The target is Glyoxalase/bleomycin resistance/dioxygenase family protein, from Archaea.

Target sequence: MVWDYEMSGIVLSLVVLQSQNIEDTRLFYQHLLGEELKEEQHGNGPKHYSCLLGEFILEIYPQRTNERGTDQLGFVVDSLEQILDCVAPEYVRRGPFDTVDGRGLLLRDPDGRLVYLEEKRT

Starting nanobody, with residues numbered sequentially along the chain: EVQLVESGGGLVQPGGSLRLSCAASGYTFSSLDFGWYRQAPGKGREFVAAIYSDGGTEYADSVKGRFTISRDNSKNTVYLQMNSLRAEDTAVYYCAALRLSFPFREYWGQGTQVTVSS

The predicted pose of the binder on its target:
Amino acid sequence: MVWDYEMSGIVLSLVVLQSQNIEDTRLFYQHLLGEELKEEQHGNGPKHYSCLLGEFILEIYPQRTNERGTDQLGFVVDSLEQILDCVAPEYVRRGPFDTVDGRGLLLRDPDGRLVYLEEKRT
Amino acid sequence: EVQLVESGGGLVQPGGSLRLSCAASGYTFSSLDFGWYRQAPGKGREFVAAIYSDGGTEYADSVKGRFTISRDNSKNTVYLQMNSLRAEDTAVYYCAALRLSFPFREYWGQGTQVTVSS
């Protein structure tokens, strides 16, 4: 009897970034991703921003506490030069550097979160 | 854990020179990027200079031609040679290190005061 092997059905569906700088963080990710982050508000909840990013929803919510996350984000992009043209220079933590598989770029968003961009070698 | 200890700050007259040192321990020194940042009272922390693990350097426009960053991998130490100092260079100077592998880590020293008094 042969066991059927099946890939997991687990899918990332939502990422929420908490921000004390919600308007600046919206603009940062809007420029970085090339996607409009649309304003939403549900019932008596806080104003937040949302977009569909591939298979999952990215949301930016106002931070309600003084706690700071140390999470990092990573994206694969087509061109680091296109990113550098779209993002203000003050957000660049480390300019382009070589990696085994291509090049990397490290940004810091308006909330201090490190954001890594990877350009794969073709 | 990376630890960074700055030294060499002090009081100097305009036009003078100082050399800051940053001793690093707790990681492979040659694989880290290093930088110097400064913060004057009431201002944000400002980039001064960086030296990358591959030996490349970068300077803020305000210090080009006056400051030189260097590293000595045999002594696990980064230096900032500051020449032609001006009053606007007065600040607390921080050494920073960046581990350039996921997850990315930033490390900071406690800072050393540089005062340029006219």

Every structure and outcome described here was computed by a structure prediction model, and none has been tested by experiment.

The first mutant, made from the starting design as the running best, carried L98V/F102L/F104E, all in CDR3. L98 packed against target R93, R94 and L106; F102 made only slight contact with Q72; F104 packed on L106 and Y116, and its backbone hydrogen-bonded to Q72. With L98V/F102L/F104E in place, the target was predicted to be engaged worse than by the running best. The mutant had no reliable predicted placement, so its new contacts are unknown. A charged glutamate probably suited the L106/Y116 surface less well than phenylalanine, though the three mutations were not separated.

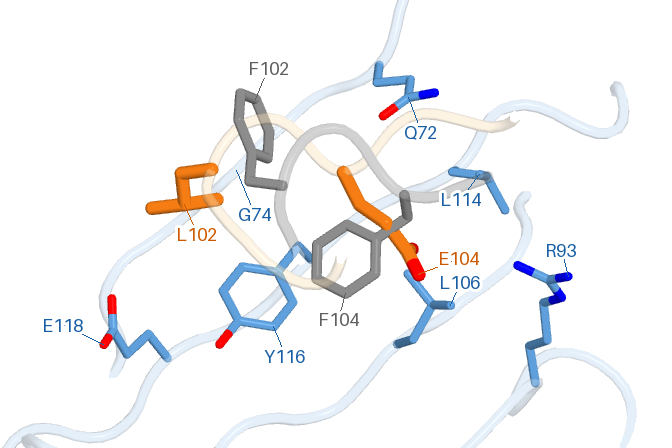
Close-up of F104E and F102L near target residues Q72, L106 and Y116, with the old side chains in gray, the new ones in orange and the target's residues in blue. The close-ups each come from a single predicted structure, whose polar contacts are dashed; some don't hold up in repeat predictions, and the text doesn't count them.

The second mutant, again from the starting design, combined D33E in CDR1 with Y52F in CDR2. D33 formed a salt bridge with target R94, and Y52 packed on the same arginine. Should D33E/Y52F be made, recognition of the target was predicted to deteriorate. No dependable pose came with the prediction. Both replacements were conservative, keeping the acid and the aromatic ring respectively, so the contacts do not explain the loss.

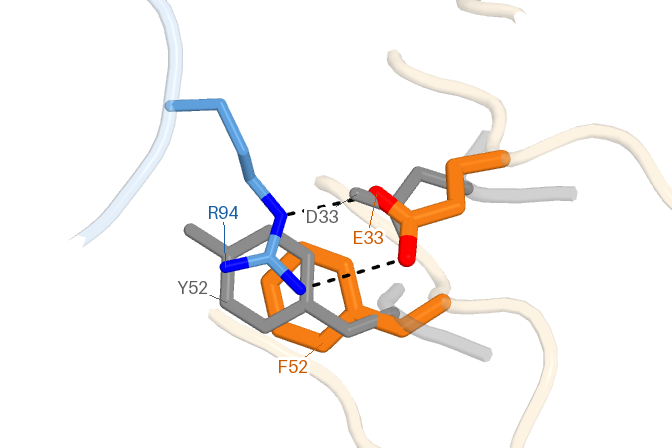
Close-up of D33E and Y52F beside target residue R94.

The starting design next received Y52Q/F102L/E106Q. Y52 packed on target R94, F102 lightly met Q72, and E106, in CDR3, packed on R93 and formed salt bridges with R93 and R108. Per the model, binding after Y52Q/F102L/E106Q, relative to the running best, moved downward. The new side chains could not be placed with confidence. The likeliest reason is that glutamine at 106 is neutral and cannot form a salt bridge with the arginines, but the other two mutations may have contributed.

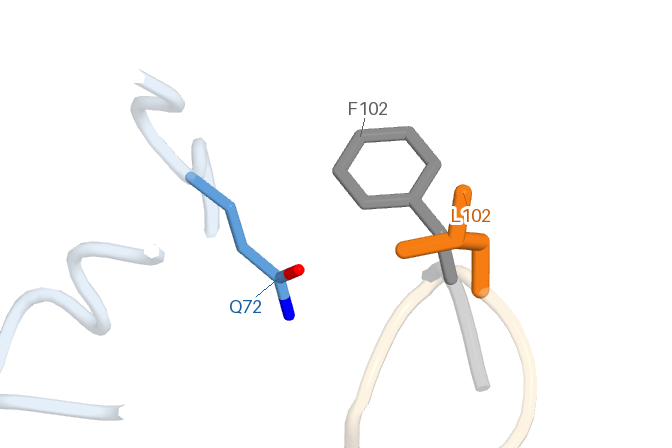
Close-up of F102L, laid onto the earlier design's pose, near target residue Q72.

The next mutant of the starting design paired D33Y in CDR1 with P103Y in CDR3. D33 held its salt bridge to target R94, while P103 made only marginal contact with Q72. With D33Y/P103Y in place, the target was predicted to be engaged worse than by the running best. The predicted position was too uncertain to read contacts from. Tyrosine lacks the negative charge that aspartate offered R94, which may account for part of the loss.

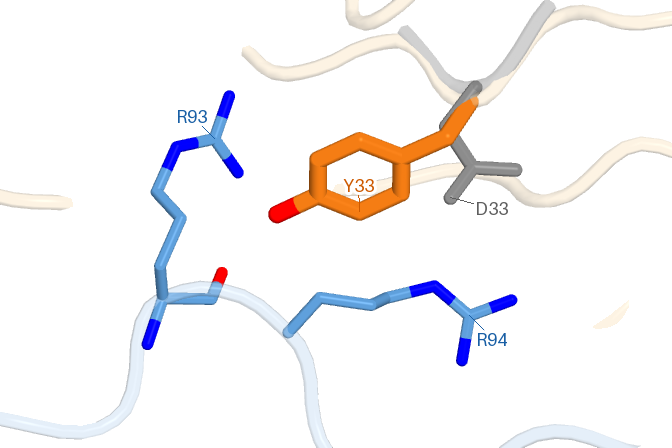
Close-up of D33Y, laid onto the earlier design's pose, near target residues R93 and R94.

D33E/L98F/F104Q was then tried in the starting design. D33 was salt-bridged to target R94, L98 packed on R93, R94 and L106, and F104 covered L106 and Y116 while its backbone hydrogen-bonded to Q72. Should D33E/L98F/F104Q be made, recognition of the target was predicted to deteriorate. Again the model settled on no trustworthy arrangement. Polar glutamine was probably a poorer partner than phenylalanine for the largely nonpolar surface at L106 and Y116, but the effects of the three mutations cannot be told apart.

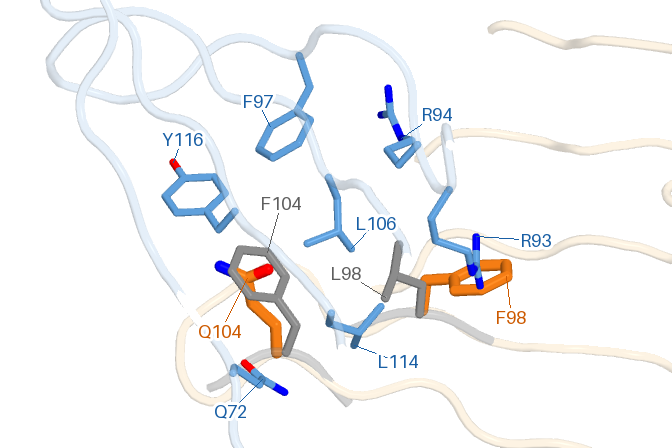
Close-up of F104Q and L98F, laid onto the earlier design's pose, near target residues Q72, R93, R94, L106 and Y116.

The following mutant carried A96E/F104P, both in CDR3. A96 had no steady contact with the target; F104 packed on L106 and Y116, with its backbone hydrogen-bonded to Q72. Per the model, binding after A96E/F104P, relative to the running best, moved upward by a large margin, and both mutations were carried forward. The binder shifted on the target. E96 gained salt bridges with R93 and R108, while P104 kept all the listed contacts of F104. In the framework, Y37 gained a hydrogen bond to R108, and R45 packed on R68 despite their like charges. E106 lost its salt bridge with R93 but kept the one with R108. The added acid between two arginines probably helped, although F104P was not tested apart from it.

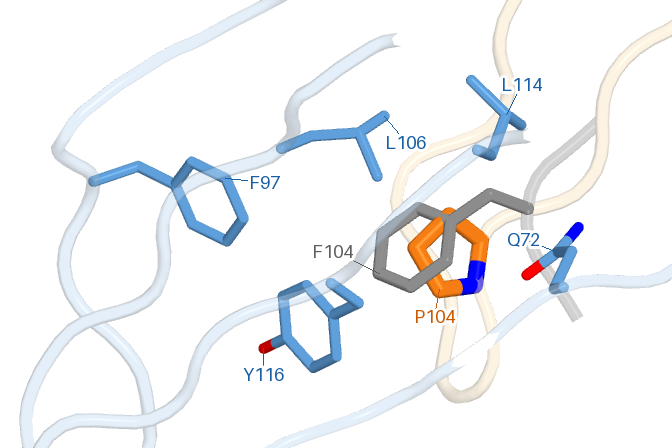
Close-up of F104P near target residues Q72, L106 and Y116.

From this new running best, F34S in CDR1 was joined to L98W in CDR3. F34 made slight contact with target R93, and L98 packed on R93 and L106. With F34S/L98W in place, the target was predicted to be engaged far worse than by the running best. No firm placement was obtained. Tryptophan is much larger than leucine and may not have fitted at 98, but the loss of the phenylalanine at 34 could matter as well.

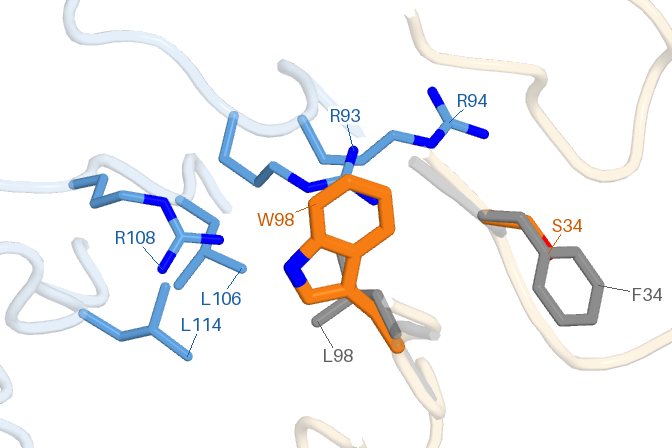
Close-up of L98W and F34S, laid onto the earlier design's pose, near target residues R93, R94 and L106.

The next mutant held A50V in CDR2 and L98D in CDR3. A50 lay at the edge of contact with target R93, and L98 packed on R93 and L106. Should A50V/L98D be made, recognition of the target was predicted to deteriorate greatly. The model gave no pose worth interpreting. Aspartate could in principle attract the nearby arginines, but it is a poor substitute for leucine against L106, which may have weighed more.

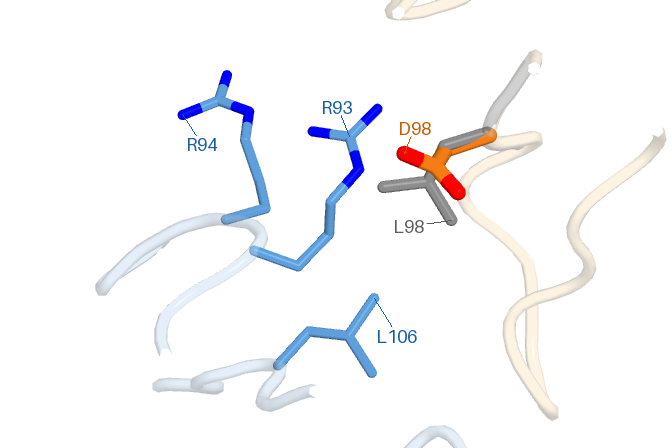
Close-up of L98D, laid onto the earlier design's pose, near target residues R93, R94 and L106.

Y52W/P104V followed, in CDR2 and CDR3. Y52 packed on target R94; P104 packed on L106 and Y116, with a backbone hydrogen bond to Q72. Per the model, binding after Y52W/P104V, relative to the running best, moved downward. W52 still packed on R94, and V104 kept the Q72 bond and L106 but exchanged Y116 for L114. E106 regained a salt bridge with R93, while Y37 lost its hydrogen bond to R108 and R45 its packing on R68. Those framework losses may have outweighed the gain.

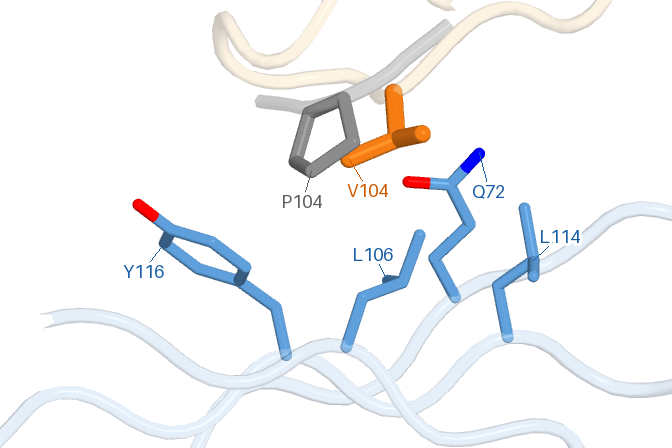
Close-up of P104V near target residues Q72, L106, L114 and Y116.

P104M/E106Y came next, both in CDR3. P104 had the contacts just described with Q72, L106 and Y116, and E106 formed a salt bridge with target R108 and packed on L114. With P104M/E106Y in place, the target was predicted to be engaged far worse than by the running best. Its pose was not resolved with any confidence. Tyrosine at 106 removes the negative charge that paired with R108, a probable cause, though P104M may have added to it.

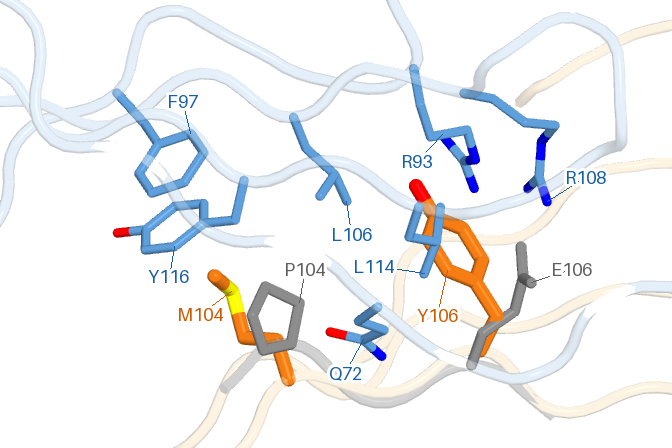
Close-up of P104M and E106Y, laid onto the earlier design's pose, near target residues Q72, L106, R108, L114 and Y116.

Another mutant of the same running best combined F34I in CDR1 with L100S in CDR3. F34 only grazed target R93, whereas L100 packed on R94 and F97. Should F34I/L100S be made, recognition of the target was predicted to deteriorate greatly. The new contacts could not be assigned. Serine is small and polar, so it probably gave F97 less nonpolar cover than leucine had.

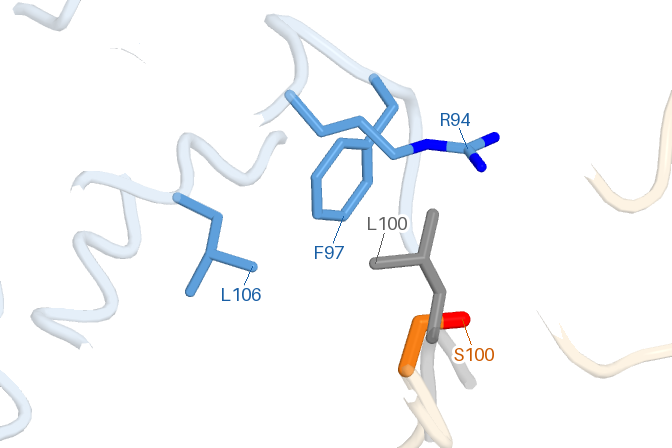
Close-up of L100S near target residues R94, F97 and L106.

E96L/F102Y was the next CDR3 pair. E96 held salt bridges with target R93 and R108, and F102 packed on Y116. Per the model, binding after E96L/F102Y, relative to the running best, moved far downward. The prediction offered no secure pose. Leucine cannot replace the charge that E96 presented to two arginines, which is the likelier source of the loss, but this mutant alone could not clear F102Y.

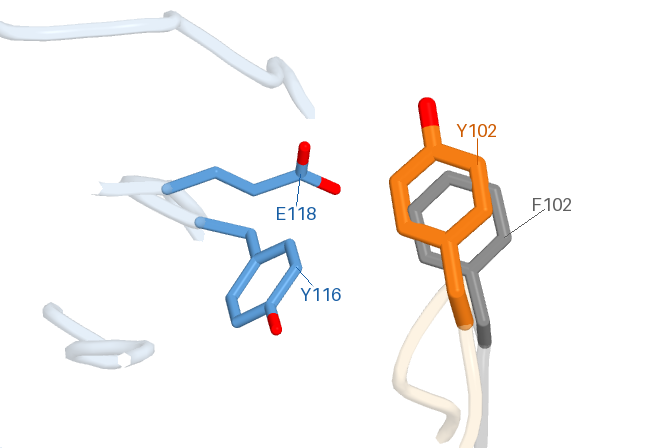
Close-up of F102Y near target residues Y116 and E118.

D33W in CDR1 was then combined with L100D in CDR3. D33 was salt-bridged to target R94, and L100 packed on R94 and F97. With D33W/L100D in place, the target was predicted to be engaged far worse than by the running best. Its binding position remained unclear. The mutant lost the acid at 33 and placed a charge where leucine had met F97; either change could have been harmful.

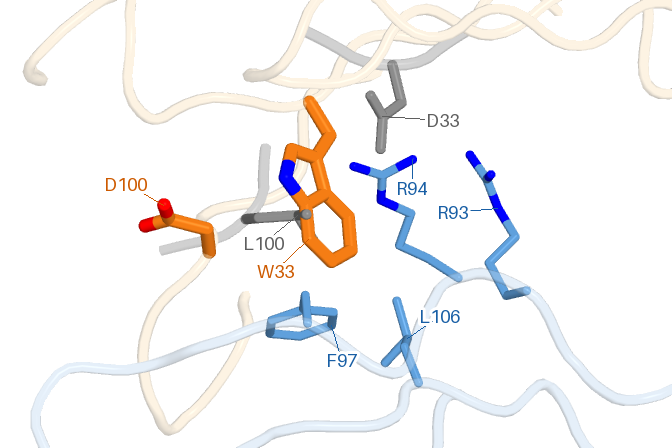
Close-up of D33W and L100D near target residues R93, R94 and F97.

The next mutant carried A50L/E58R in CDR2 and E106D in CDR3. A50 came only marginally near target R93, E58 had no steady contact, and E106 formed a salt bridge with R108 and packed on L114. Should A50L/E58R/E106D be made, recognition of the target was predicted to improve, and all three mutations were carried forward. L50 now packed on R93, the R58 side chain hydrogen-bonded to the backbone of P89 and V92, and D106 preserved both contacts of E106. Y37 and E96 packed on R108, and F47 on E90, while R45 lost its packing on R68 and P104 its packing on Y116. The new contacts of L50 and R58 plausibly helped, but their shares are unknown.

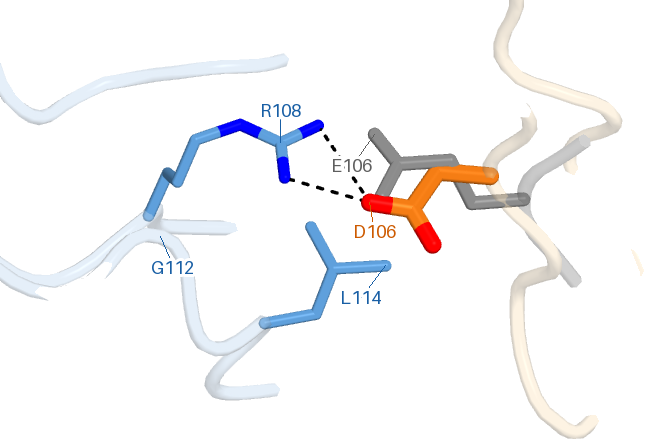
Close-up of E106D near target residues R108, G112 and L114.

On this updated running best, Y52L in CDR2 was paired with P103I in CDR3. Y52 packed on target R94, and P103 had minimal contact with Q72. Per the model, binding after Y52L/P103I, relative to the running best, moved far downward. L52 kept only weak contact with R93 and R94, and I103 was as peripheral as P103. L50 also lost R93, and F102 lost Y116. Leucine lacks tyrosine's aromatic ring, which probably weakened the packing on R94.

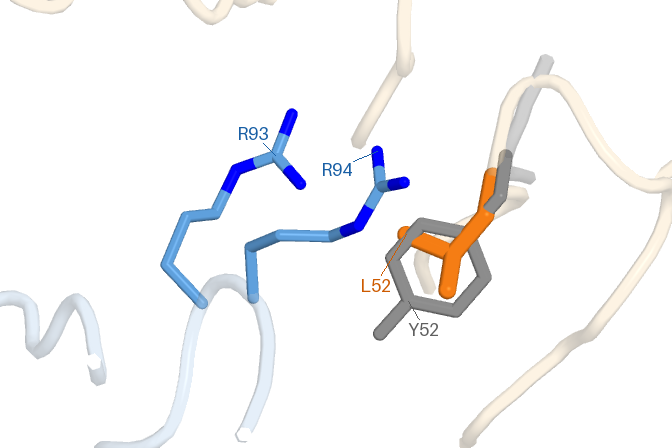
Close-up of Y52L near target residues R93 and R94.

D33Y/L98F/F102H came next. D33 formed its salt bridge with target R94, L98 packed on R93 and L106, and F102 packed on Y116. With D33Y/L98F/F102H in place, the target was predicted to be engaged far worse than by the running best. No contacts could be read from the uncertain model. Loss of the negative charge facing R94 is one likely factor among the three mutations.

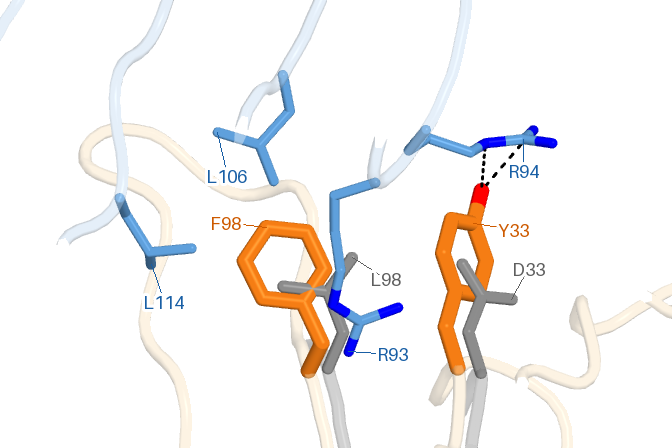
Close-up of L98F and D33Y near target residues R93, R94 and L106.

The following mutant joined R58T in CDR2 to L100P in CDR3. The R58 side chain hydrogen-bonded to the backbone of target P89 and V92, and L100 packed on R94 and F97. Should R58T/L100P be made, recognition of the target was predicted to deteriorate greatly. Neither T58 nor P100 kept a steady contact. L98 gained packing on R94, but Y52 lost its own. Threonine's shorter side chain probably could not replace arginine's reach, and the loss at 100 came at the same time.

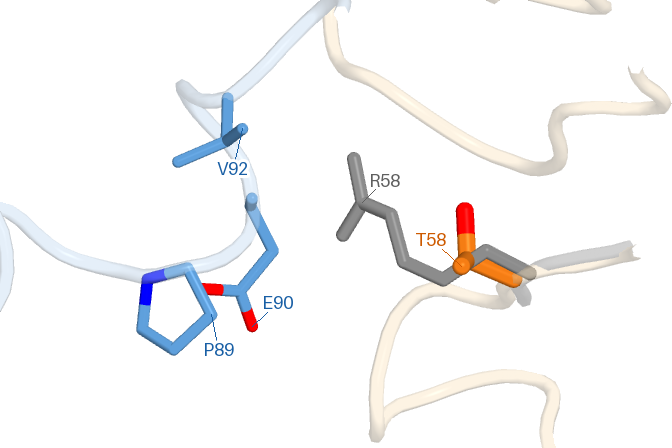
Close-up of R58T near target residues P89, E90 and V92.

G56S in CDR2 and F102Y in CDR3 were then introduced together. G56 had no steady contact, and F102 packed on target Y116. Per the model, binding after G56S/F102Y, relative to the running best, moved upward, and both mutations were carried forward. Y102 kept its packing on Y116 and added a hydrogen bond to E118, while P104 gained packing on L114. S56 still touched nothing steadily. Tyrosine's added hydroxyl probably explains the new polar contact, though G56S was not tested separately.

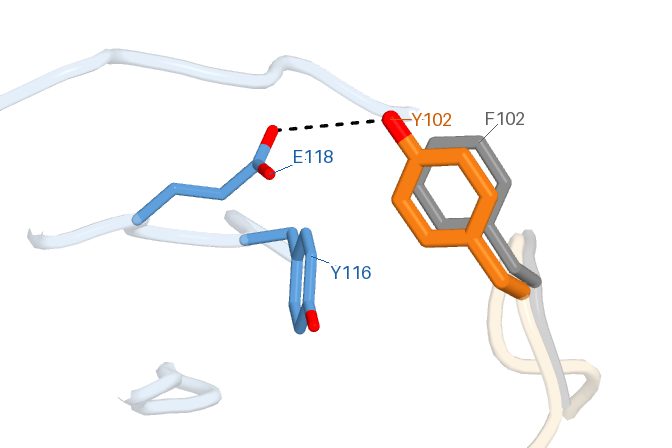
Close-up of F102Y near target residues Y116 and E118.

This last mutant was the overall best, predicted to bind far better than the starting design through an interface modelled with moderate confidence. It carried A50L/G56S/E58R/A96E/F102Y/F104P/E106D.

Best design: EVQLVESGGGLVQPGGSLRLSCAASGYTFSSLDFGWYRQAPGKGREFVALIYSDGSTRYADSVKGRFTISRDNSKNTVYLQMNSLRAEDTAVYYCEALRLSYPPRDYWGQGTQVTVSS

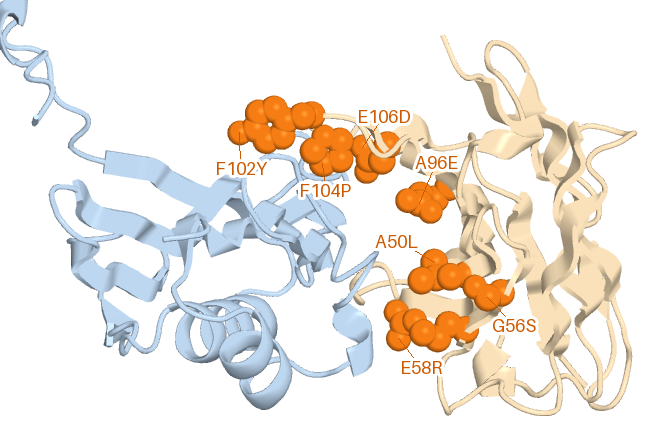
The whole final complex, with the target in pale blue, the binder in pale orange and the side chains that differ from the start as orange spheres.

For this target, the predictions favor acids facing an arginine-rich surface: D33 toward R94, E96 toward R93 and R108, and D106 toward R68 and R108. Neutral replacements at these positions appeared only in mutants that ranked worse. At 33, glutamate did too, so charge alone may not suffice, though D33 was never varied by itself. Between the arginines, the predictions favor leucine at 98 and 100, where larger, smaller or charged substitutes all accompanied losses, and leucine at 50, which packed on R93. Tyrosine is favored at 52, against R94, and at 102, where it can meet both Y116 and E118; F102Y fared badly only alongside E96L. Proline at 104 suits the patch formed by L106, L114 and Y116, and arginine at 58 reaches the backbone of P89 and V92. The patterns to avoid are loss of the acids, polar or charged side chains at 98, 100 and 104, and loss of the aromatic ring at 52. Because every mutant combined mutations, these preferences remain inferences about positions, not isolated effects.